# Reshaping a minibinder against a sulfurtransferase

The target was a thiosulfate:glutathione sulfurtransferase from the fish family Serrasalmidae.

Target sequence: MTVFSALWRISSAIKPFSSIYYYGGVTSGRGLRTSAVKCSEDPAKRDSVVTLEQLKAMLASRNIQLFDVRNPEEFQAGHIPTAVNIPLKQLEESLQLPPKAFERRFQVKVPKKEDENIVFHCQTGRRSLTALEIALRLGFSRACHYAGGYSEWAEKEKQ

The starting design was a 64-residue minibinder with two helices.

Starting sequence: SEEARASLLKEGKDLRANLKGQIQDYEEDRKEVSSGIEKASYKYSIMLLKAMLKLTEMMIKGLQ

Predicted complex (target, then binder):
Amino acid sequence: MTVFSALWRISSAIKPFSSIYYYGGVTSGRGLRTSAVKCSEDPAKRDSVVTLEQLKAMLASRNIQLFDVRNPEEFQAGHIPTAVNIPLKQLEESLQLPPKAFERRFQVKVPKKEDENIVFHCQTGRRSLTALEIALRLGFSRACHYAGGYSEWAEKEKQ
Amino acid sequence: SEEARASLLKEGKDLRANLKGQIQDYEEDRKEVSSGIEKASYKYSIMLLKAMLKLTEMMIKGLQ
């Protein structure tokens, strides 16, 4: 174990206390789903969260359109295999590009509105929740997000 | 060895990027929580991550 991998583990343990819906927003977000708890008020949308295990299964079967909405610097420093970087600020425009323009820019086909394998992620789940909301508004009704983000994925891969 | 140093330097740069991303996300979350306890918790978490970022940057510089 290197000093940097040890520091990475420590950083992953630094988690603020956060609650949005406990007794009108107190402590309900504590625990396992803190970043994902805010993903949807719609019951049909609550299953829009992909766990690490589900993400790994989708990657292994090559049945995933994975979009990393972090800044390019973050992506270049390390990313989940097969992820395509579409920084959050560019996401709404990018998803509305003509199919050929999207493919030219990102080297993958633009997702179809009905696709069930669209997954967004970021560092900790905050930006990917916003990305999911954008995609749902644009009609990608089956889109999901990986709320654990690159922080969780990289930590588990370093074990 | 040069290969070992290069590998360690890459790990350091990866951690630096990860810490910057965590700080950015928590800064945005802090704006959305309303409880004074939650705001203070974010403030201290961000402060710790920034200290780790500074340490990481110093170690990267020492490896270059």

The site included the target's greasy N-terminal helix (Phe4, Leu7, Trp8), the loop after it (Ile14 to Ser19), and a polar patch around Glu73, Thr124, Arg126 and Arg127. All structures and binding effects here were computed, not measured in a laboratory.

Each round made substitutions in the best binder so far, called the template, and was judged against it.

## Round 1: Trp for Tyr26, Val for Leu49

Tryptophan went in place of Tyr26, which hydrogen-bonded to the target's Ile14 backbone and touched Pro16, and valine in place of Leu49, which rested on the target's Ser11 and Ile14. Together they left predicted affinity about the same, so the template stayed. Trp26 lost the hydrogen bond but covered the target's Ile14 and Pro16, perhaps offsetting valine's shorter reach.

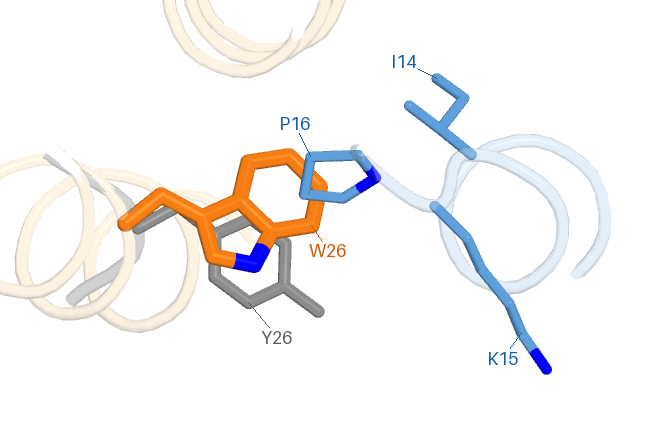
Tryptophan in place of Tyr26 beside target Ile14, Lys15 and Pro16, with the old side chain gray, the new one orange and the target's residues blue. Dashes in these pictures mark polar contacts in a single prediction; the description keeps to bonds found in a majority of the models.

## Round 2: Phe for Leu19, Glu for Asp29, Tyr for Glu38, Ala for Leu49

Phenylalanine went in place of Leu19, glutamate in place of Asp29, tyrosine in place of Glu38 and alanine in place of Leu49. On the target, the old residues had respectively grazed Ser11, paired with Arg126, lain along Phe17 to Ser19, and touched Ser11 and Ile14. The prediction was that this binder may well bind less avidly. It found no reliable pose, leaving the cause unclear, and was dropped.

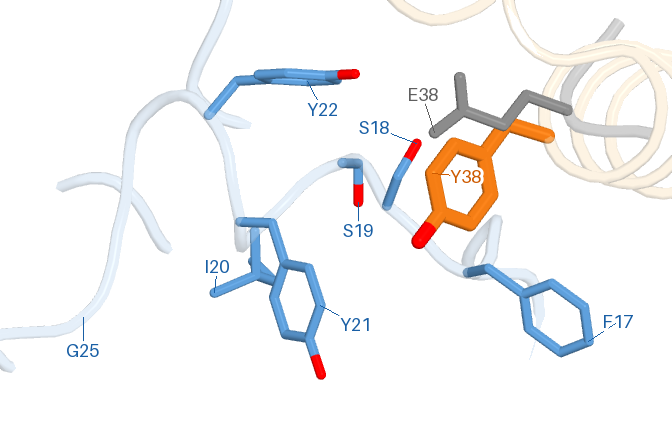
Tyrosine in place of Glu38, with target Phe17 to Tyr22.

## Round 3: Ile for Lys13, Met for Leu49

Isoleucine went in place of Lys13, which brushed the target's Ala77, and methionine in place of Leu49, beside the target's Ser11 and Ile14. The computed verdict: likely on par with the template, which stayed. Ile13 made no lasting contact, while Met49 still reached the target's Ile14, suggesting that a flexible greasy chain could stand in for leucine.

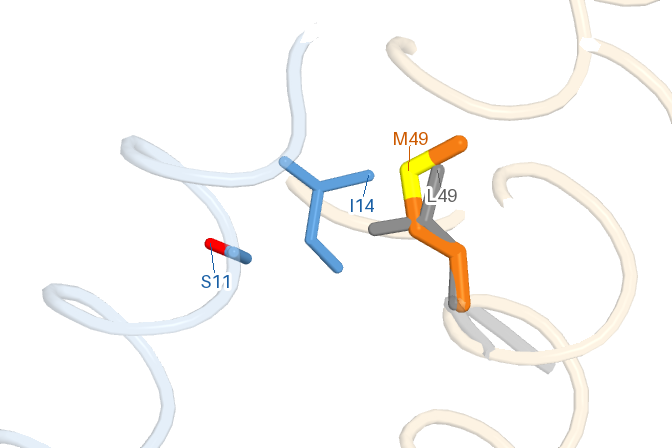
Methionine in place of Leu49, with target Ser11 and Ile14.

## Round 4: Ala for Asp29

Asp29 formed a salt bridge with the target's Arg126. Introduced into the binder, alanine in place of Asp29 improved predicted affinity and became part of the template. Ala29 still touched the arginine. The bridge may have been dispensable because the binder's Glu32 also paired with Arg126, and alanine favors a helix more than aspartate does.

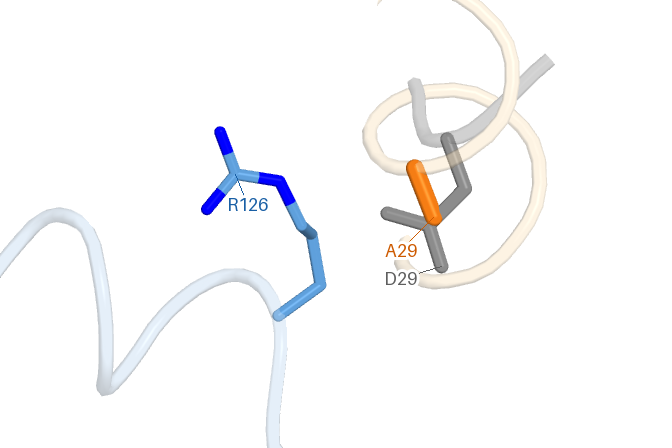
Alanine in place of Asp29, with target Arg126.

## Round 5: Thr for Ala17, Val for Asn18, Ser for Met52, Met for Leu63

Threonine went in place of Ala17, valine in place of Asn18, serine in place of Met52 and methionine in place of Leu63. On the target, Ala17 had skimmed Glu74 and Ala77, Asn18 had hydrogen-bonded to Gln123 and Ser151, Met52 had covered Leu7, Ile10 and Ser11, and Leu63 had met Phe4. With these, the binder was expected to bind far less avidly, and it was discarded. No trustworthy pose emerged, though losing both hydrogen bonding and greasy cover could plausibly have hurt.

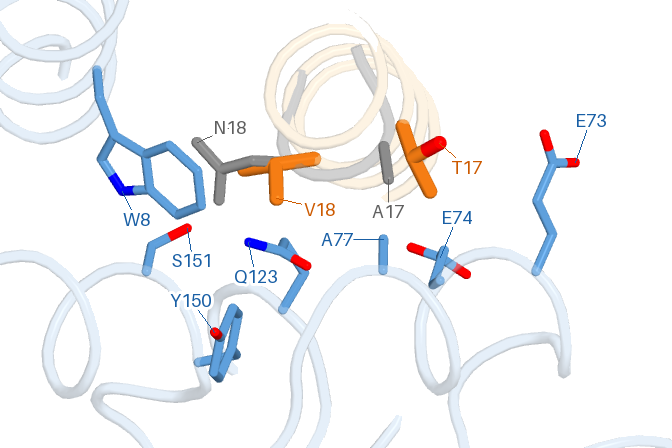
Valine in place of Asn18 and threonine in place of Ala17, with target Trp8, Glu74, Ala77, Gln123 and Ser151.

## Round 6: Phe for Leu8, Tyr for Ala29

Phenylalanine went in place of Leu8, which touched the target's Thr2 and Phe4, and tyrosine in place of Ala29, next to the target's Arg126. The modelled result: likely a poorer binder than the template, which was retained. Phe8 additionally reached the target's Val3, and Tyr29 bonded to its Thr124 backbone. The binder's Gln22 lost a hydrogen bond to Ser11, so the rings may have disturbed the fit.

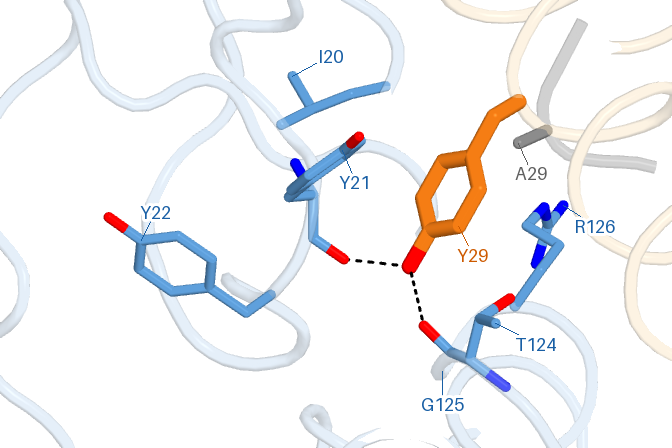
Tyrosine in place of Ala29, with target Thr124, Gly125 and Arg126.

## Round 7: Leu for Ala6, Asn for Asp14

Leucine went in place of Ala6, which had no steady partner, and asparagine in place of Asp14, which grazed the target's Trp8 and Ala77. Predicted affinity was conserved, and neither was kept. Leu6 stayed off the interface and Asn14 settled against Ala77, apparently adding little.

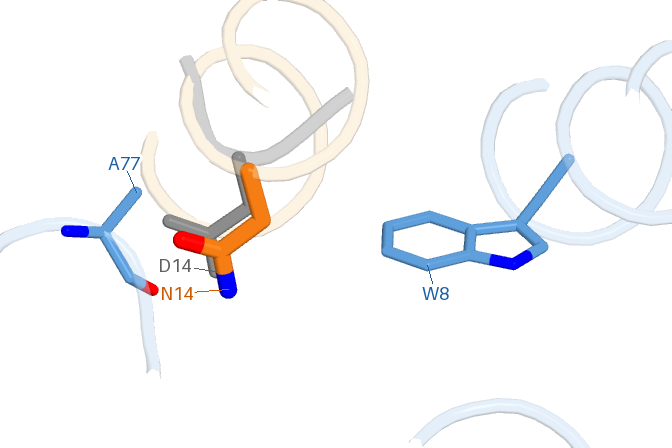
Asparagine in place of Asp14, with target Trp8 and Ala77.

## Round 8: Lys for Arg16

Arg16 had no regular contact with the target. With lysine in place of Arg16, the model suggested that the binder may well bind less avidly, so arginine stayed. Lysine made no steady contact either. The binder's Val33 slipped off the target's Ile20, but the contacts did not really explain the loss.

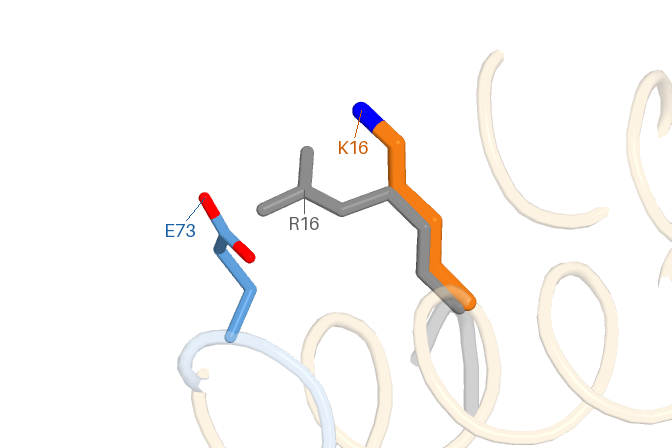
Lysine in place of Arg16, with target Glu73.

## Round 9: Met for Glu28, Ile for Met52

Methionine went in place of Glu28, which scarcely reached the target's Arg126, and isoleucine in place of Met52, which covered the target's Leu7, Ile10 and Ser11. The computed verdict: likely a far better binder, and the new template. Met28 lay against Arg126 and Arg127, whose long stems can accept greasy neighbors, while Ile52 kept Leu7 and Ser11. Better packing may have outweighed the hydrogen bonds lost elsewhere, but neither substitution was tested alone.

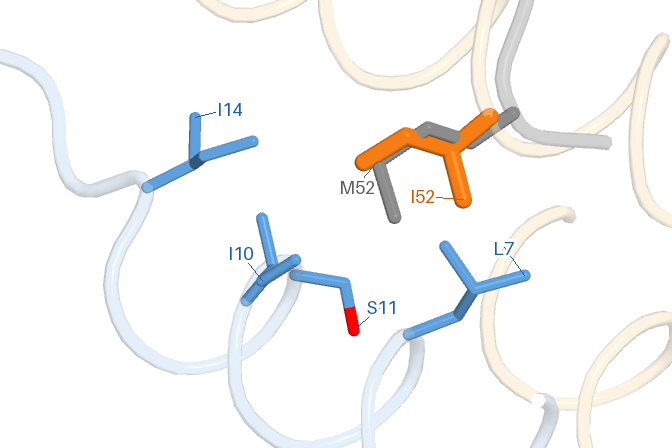
Isoleucine in place of Met52, with target Leu7, Ile10, Ser11 and Ile14.

## Round 10: Gly for Ser41, Asp for Ile52, Phe for Leu55, Arg for Met59

Glycine went in place of Ser41, aspartate in place of Ile52, phenylalanine in place of Leu55 and arginine in place of Met59. Ser41 had held the target's Pro16 and Phe17, and the others had lined its N-terminal helix. Predicted affinity was severely compromised, and the set was rejected. The binder took a different pose, with Asp52 at the target's Phe17 and Ser18, Arg59 at its Ala13 and Ile14, and Gly41 and Phe55 out of steady contact. The charges probably suited the greasy helix poorly.

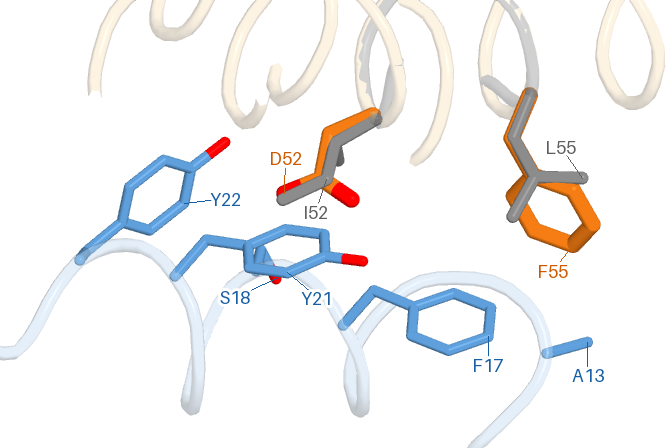
Aspartate in place of Ile52 and phenylalanine in place of Leu55, with the old binder laid onto the new pose near target Ala13, Phe17 and Ser18.

## Round 11: Tyr for Leu49

Leu49 sat against the target's Ser11 and Ile14. With tyrosine in place of Leu49, the binder was expected to bind less avidly, and leucine stayed. Tyr49 gained a hydrogen bond to the target's Ile14 backbone, but the binder's Tyr26 lost its own, and Gln22 lost its bond to Ser11. The ring may have crowded its neighbors.

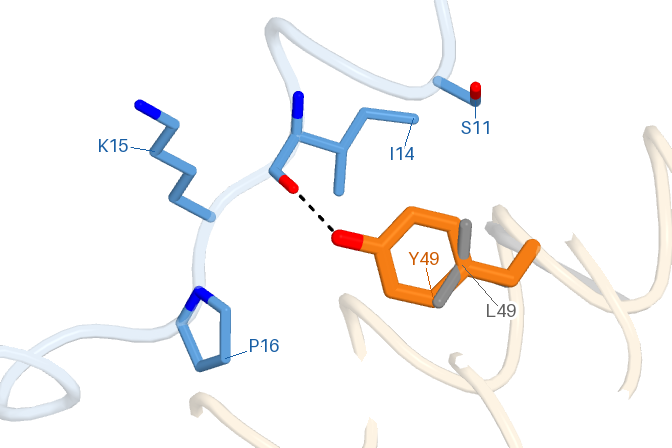
Tyrosine in place of Leu49, with target Ser11, Ile14 and Pro16.

## Round 12: Gln for Asn18, Tyr for Gln22, Asp for Glu32, Ile for Val33

Glutamine went in place of Asn18, tyrosine in place of Gln22, aspartate in place of Glu32 and isoleucine in place of Val33. On the target, these had respectively bonded to Arg70 and Gln123, bonded to the Ser11 backbone, paired with Arg126, and brushed Ser18 and Ile20. The prediction: likely level with the template, which remained. Gln18 and Asp32 preserved the polar links, Tyr22 traded its bond for packing around Gln123, and Ile33 had no steady partner. Gains and losses perhaps cancelled.

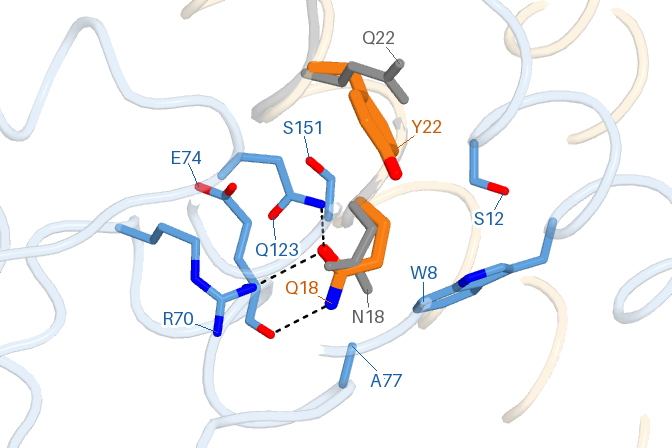
Glutamine in place of Asn18 and tyrosine in place of Gln22, with target Trp8, Arg70, Gln123 and Ser151.

## Round 13: Glu for Asp25, Met for Lys31

Glutamate went in place of Asp25, which bonded to the target's Thr124 loop and paired with Arg127, and methionine in place of Lys31, which lacked a partner. Predicted affinity fell, and both were dropped. Met31 stayed clear, while Glu25 engaged more of the loop. However, the binder's Gly21 lost its backbone bond to Arg127 and Ala29 left Arg126, so the longer acid may have nudged the helix away.

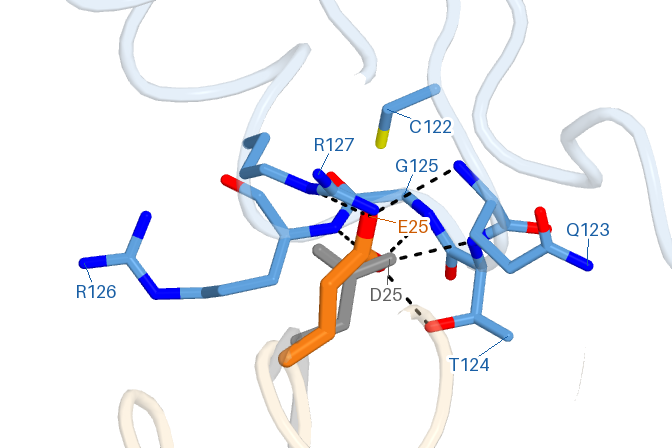
Glutamate in place of Asp25, with target Cys122 to Arg127.

## Round 14: Asn for Asp14

Asp14 now rested on the target's Ala77. With asparagine in place of Asp14, this time alone, the binder was modelled to bind much as before, so the template stood. Asn14 added a hydrogen bond to the Ala77 backbone, but neither that bond nor the lost charge seemed to matter much.

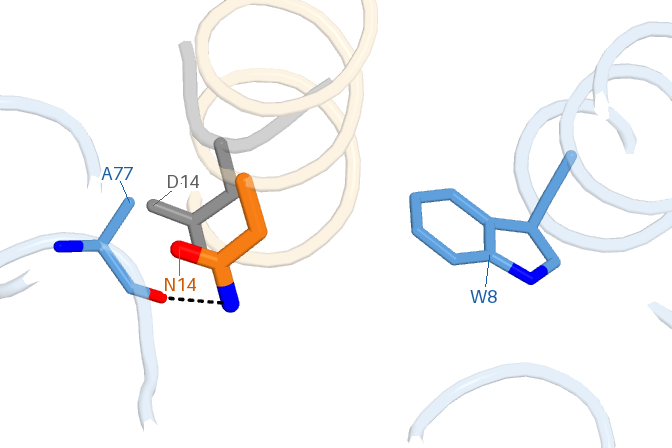
Asparagine in place of Asp14, with target Trp8 and Ala77.

## Round 15: His for Leu15, Leu for Tyr26

Histidine went in place of Leu15, which nestled among the target's Phe4, Leu7 and Trp8, and leucine in place of Tyr26, which bonded to the target's Ile14 backbone and touched Pro16 and Thr124. The computed result: likely a poorer binder, and not adopted. His15 lost Phe4, and Leu26 kept only Pro16. Either a polar ring in a greasy cluster or reduced coverage of the loop could have been responsible.

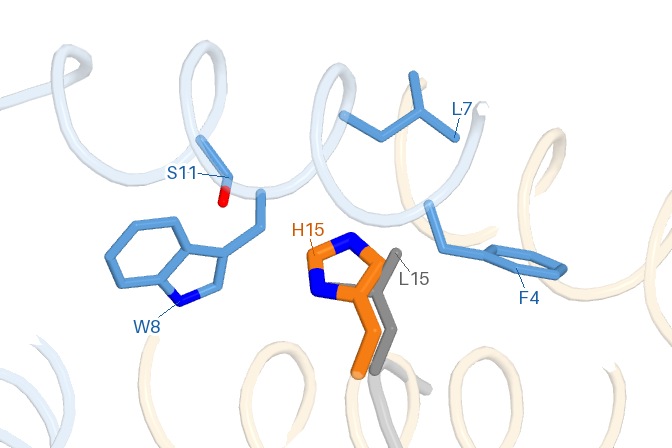
Histidine in place of Leu15, with target Phe4, Leu7 and Trp8.

## Round 16: Ile for Asp14, Phe for Leu15, Ile for Ala17, Glu for Gln24

Isoleucine went in place of both Asp14 and Ala17, phenylalanine in place of Leu15 and glutamate in place of Gln24. On the target, Asp14 had touched Ala77, Ala17 had met Glu73, Leu15 had contacted Phe4, Leu7 and Trp8, and Gln24 had bonded to Asn71 and Arg127. Together they improved predicted affinity and made the new template.

The binder's Ile14 and Phe15 kept their predecessors' partners, and Ile17 spread across Glu73, Glu74 and Ala77. Glu24 gained a salt bridge to Arg127, despite the like charge of nearby Glu74. Fuller packing and the charge pair may both have helped.

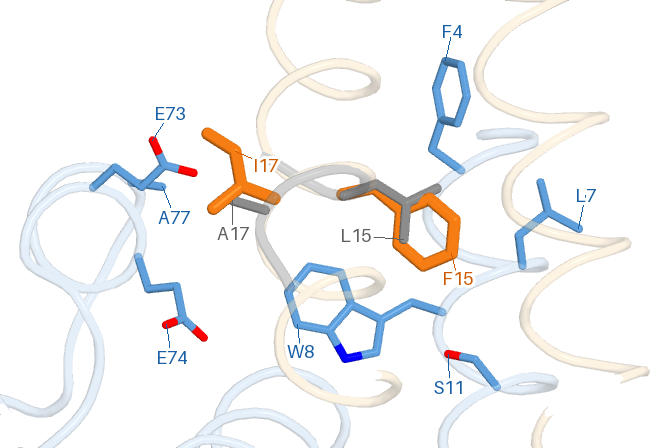
Phenylalanine in place of Leu15 and isoleucine in place of Ala17, with target Phe4, Leu7, Trp8, Glu73, Glu74 and Ala77.

## Round 17: Val for Ile17, Ser for Glu38

Valine went in place of Ile17, which spanned the target's Glu73, Glu74 and Ala77, and serine in place of Glu38, by now only skimming the target's Phe17 to Ser19. The prediction was that the binder may well bind just as before, and the template stayed. Val17 kept the same partners and Ser38 brushed Ser18, so probably little was lost.

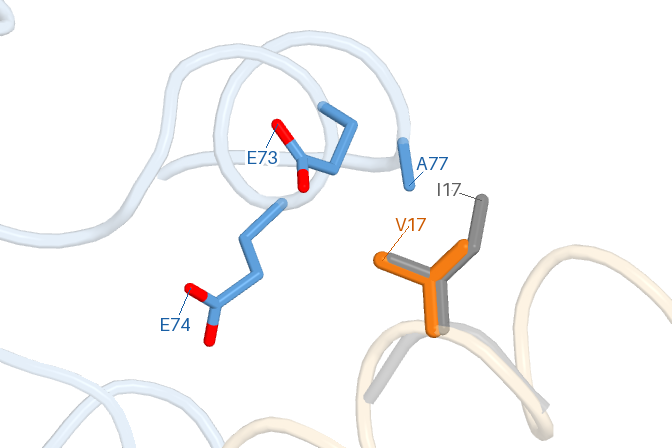
Valine in place of Ile17, with target Glu73, Glu74 and Ala77.

## The final design

The best design came from round 16 and also carried the substitutions of rounds 4 and 9. It was predicted to bind far better than the start, with a confidently modelled interface.

Final sequence: SEEARASLLKEGKIFRINLKGQIEDYEMARKEVSSGIEKASYKYSIMLLKAILKLTEMMIKGLQ

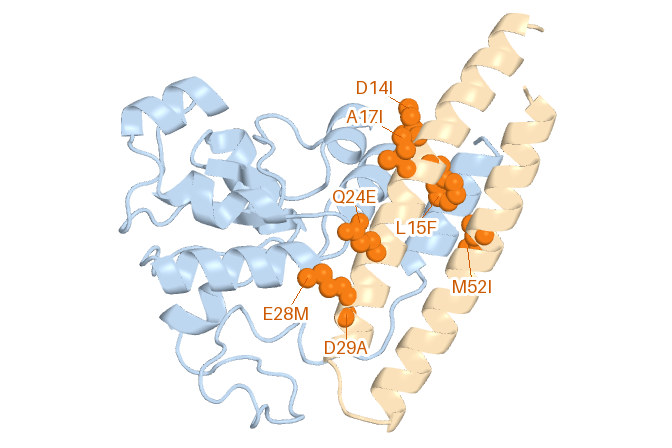
The final complex, with the target pale blue, the binder pale orange and side chains that differ from the start as orange spheres.

## What this target wants

The predictions favored a greasy face against the target's Phe4, Leu7 and Trp8, supplied by the binder's Leu8, Phe15, Ile52, Leu55, Met59 and Leu63. Designs that put polar or charged residues there fared worse, though always alongside other substitutions. Along the target's Ile14 and Pro16, they favored an aromatic at binder position 26 and an aliphatic chain at 49, where tyrosine was best avoided. The binder's Ser41 and Tyr42 held the rest of that loop.

At the polar patch, the favored binder had an amide at 18 for the target's Gln123, Asp25 for its Thr124 loop, and acids at 24 and 32 for its arginines. Around those sat nonpolar residues: isoleucine at 14, isoleucine or valine at 17, methionine at 28 and a small alanine at 29. The predictions also favored keeping the binder's Arg16, for unclear reasons, and avoiding larger side chains that gain contacts at their neighbors' expense.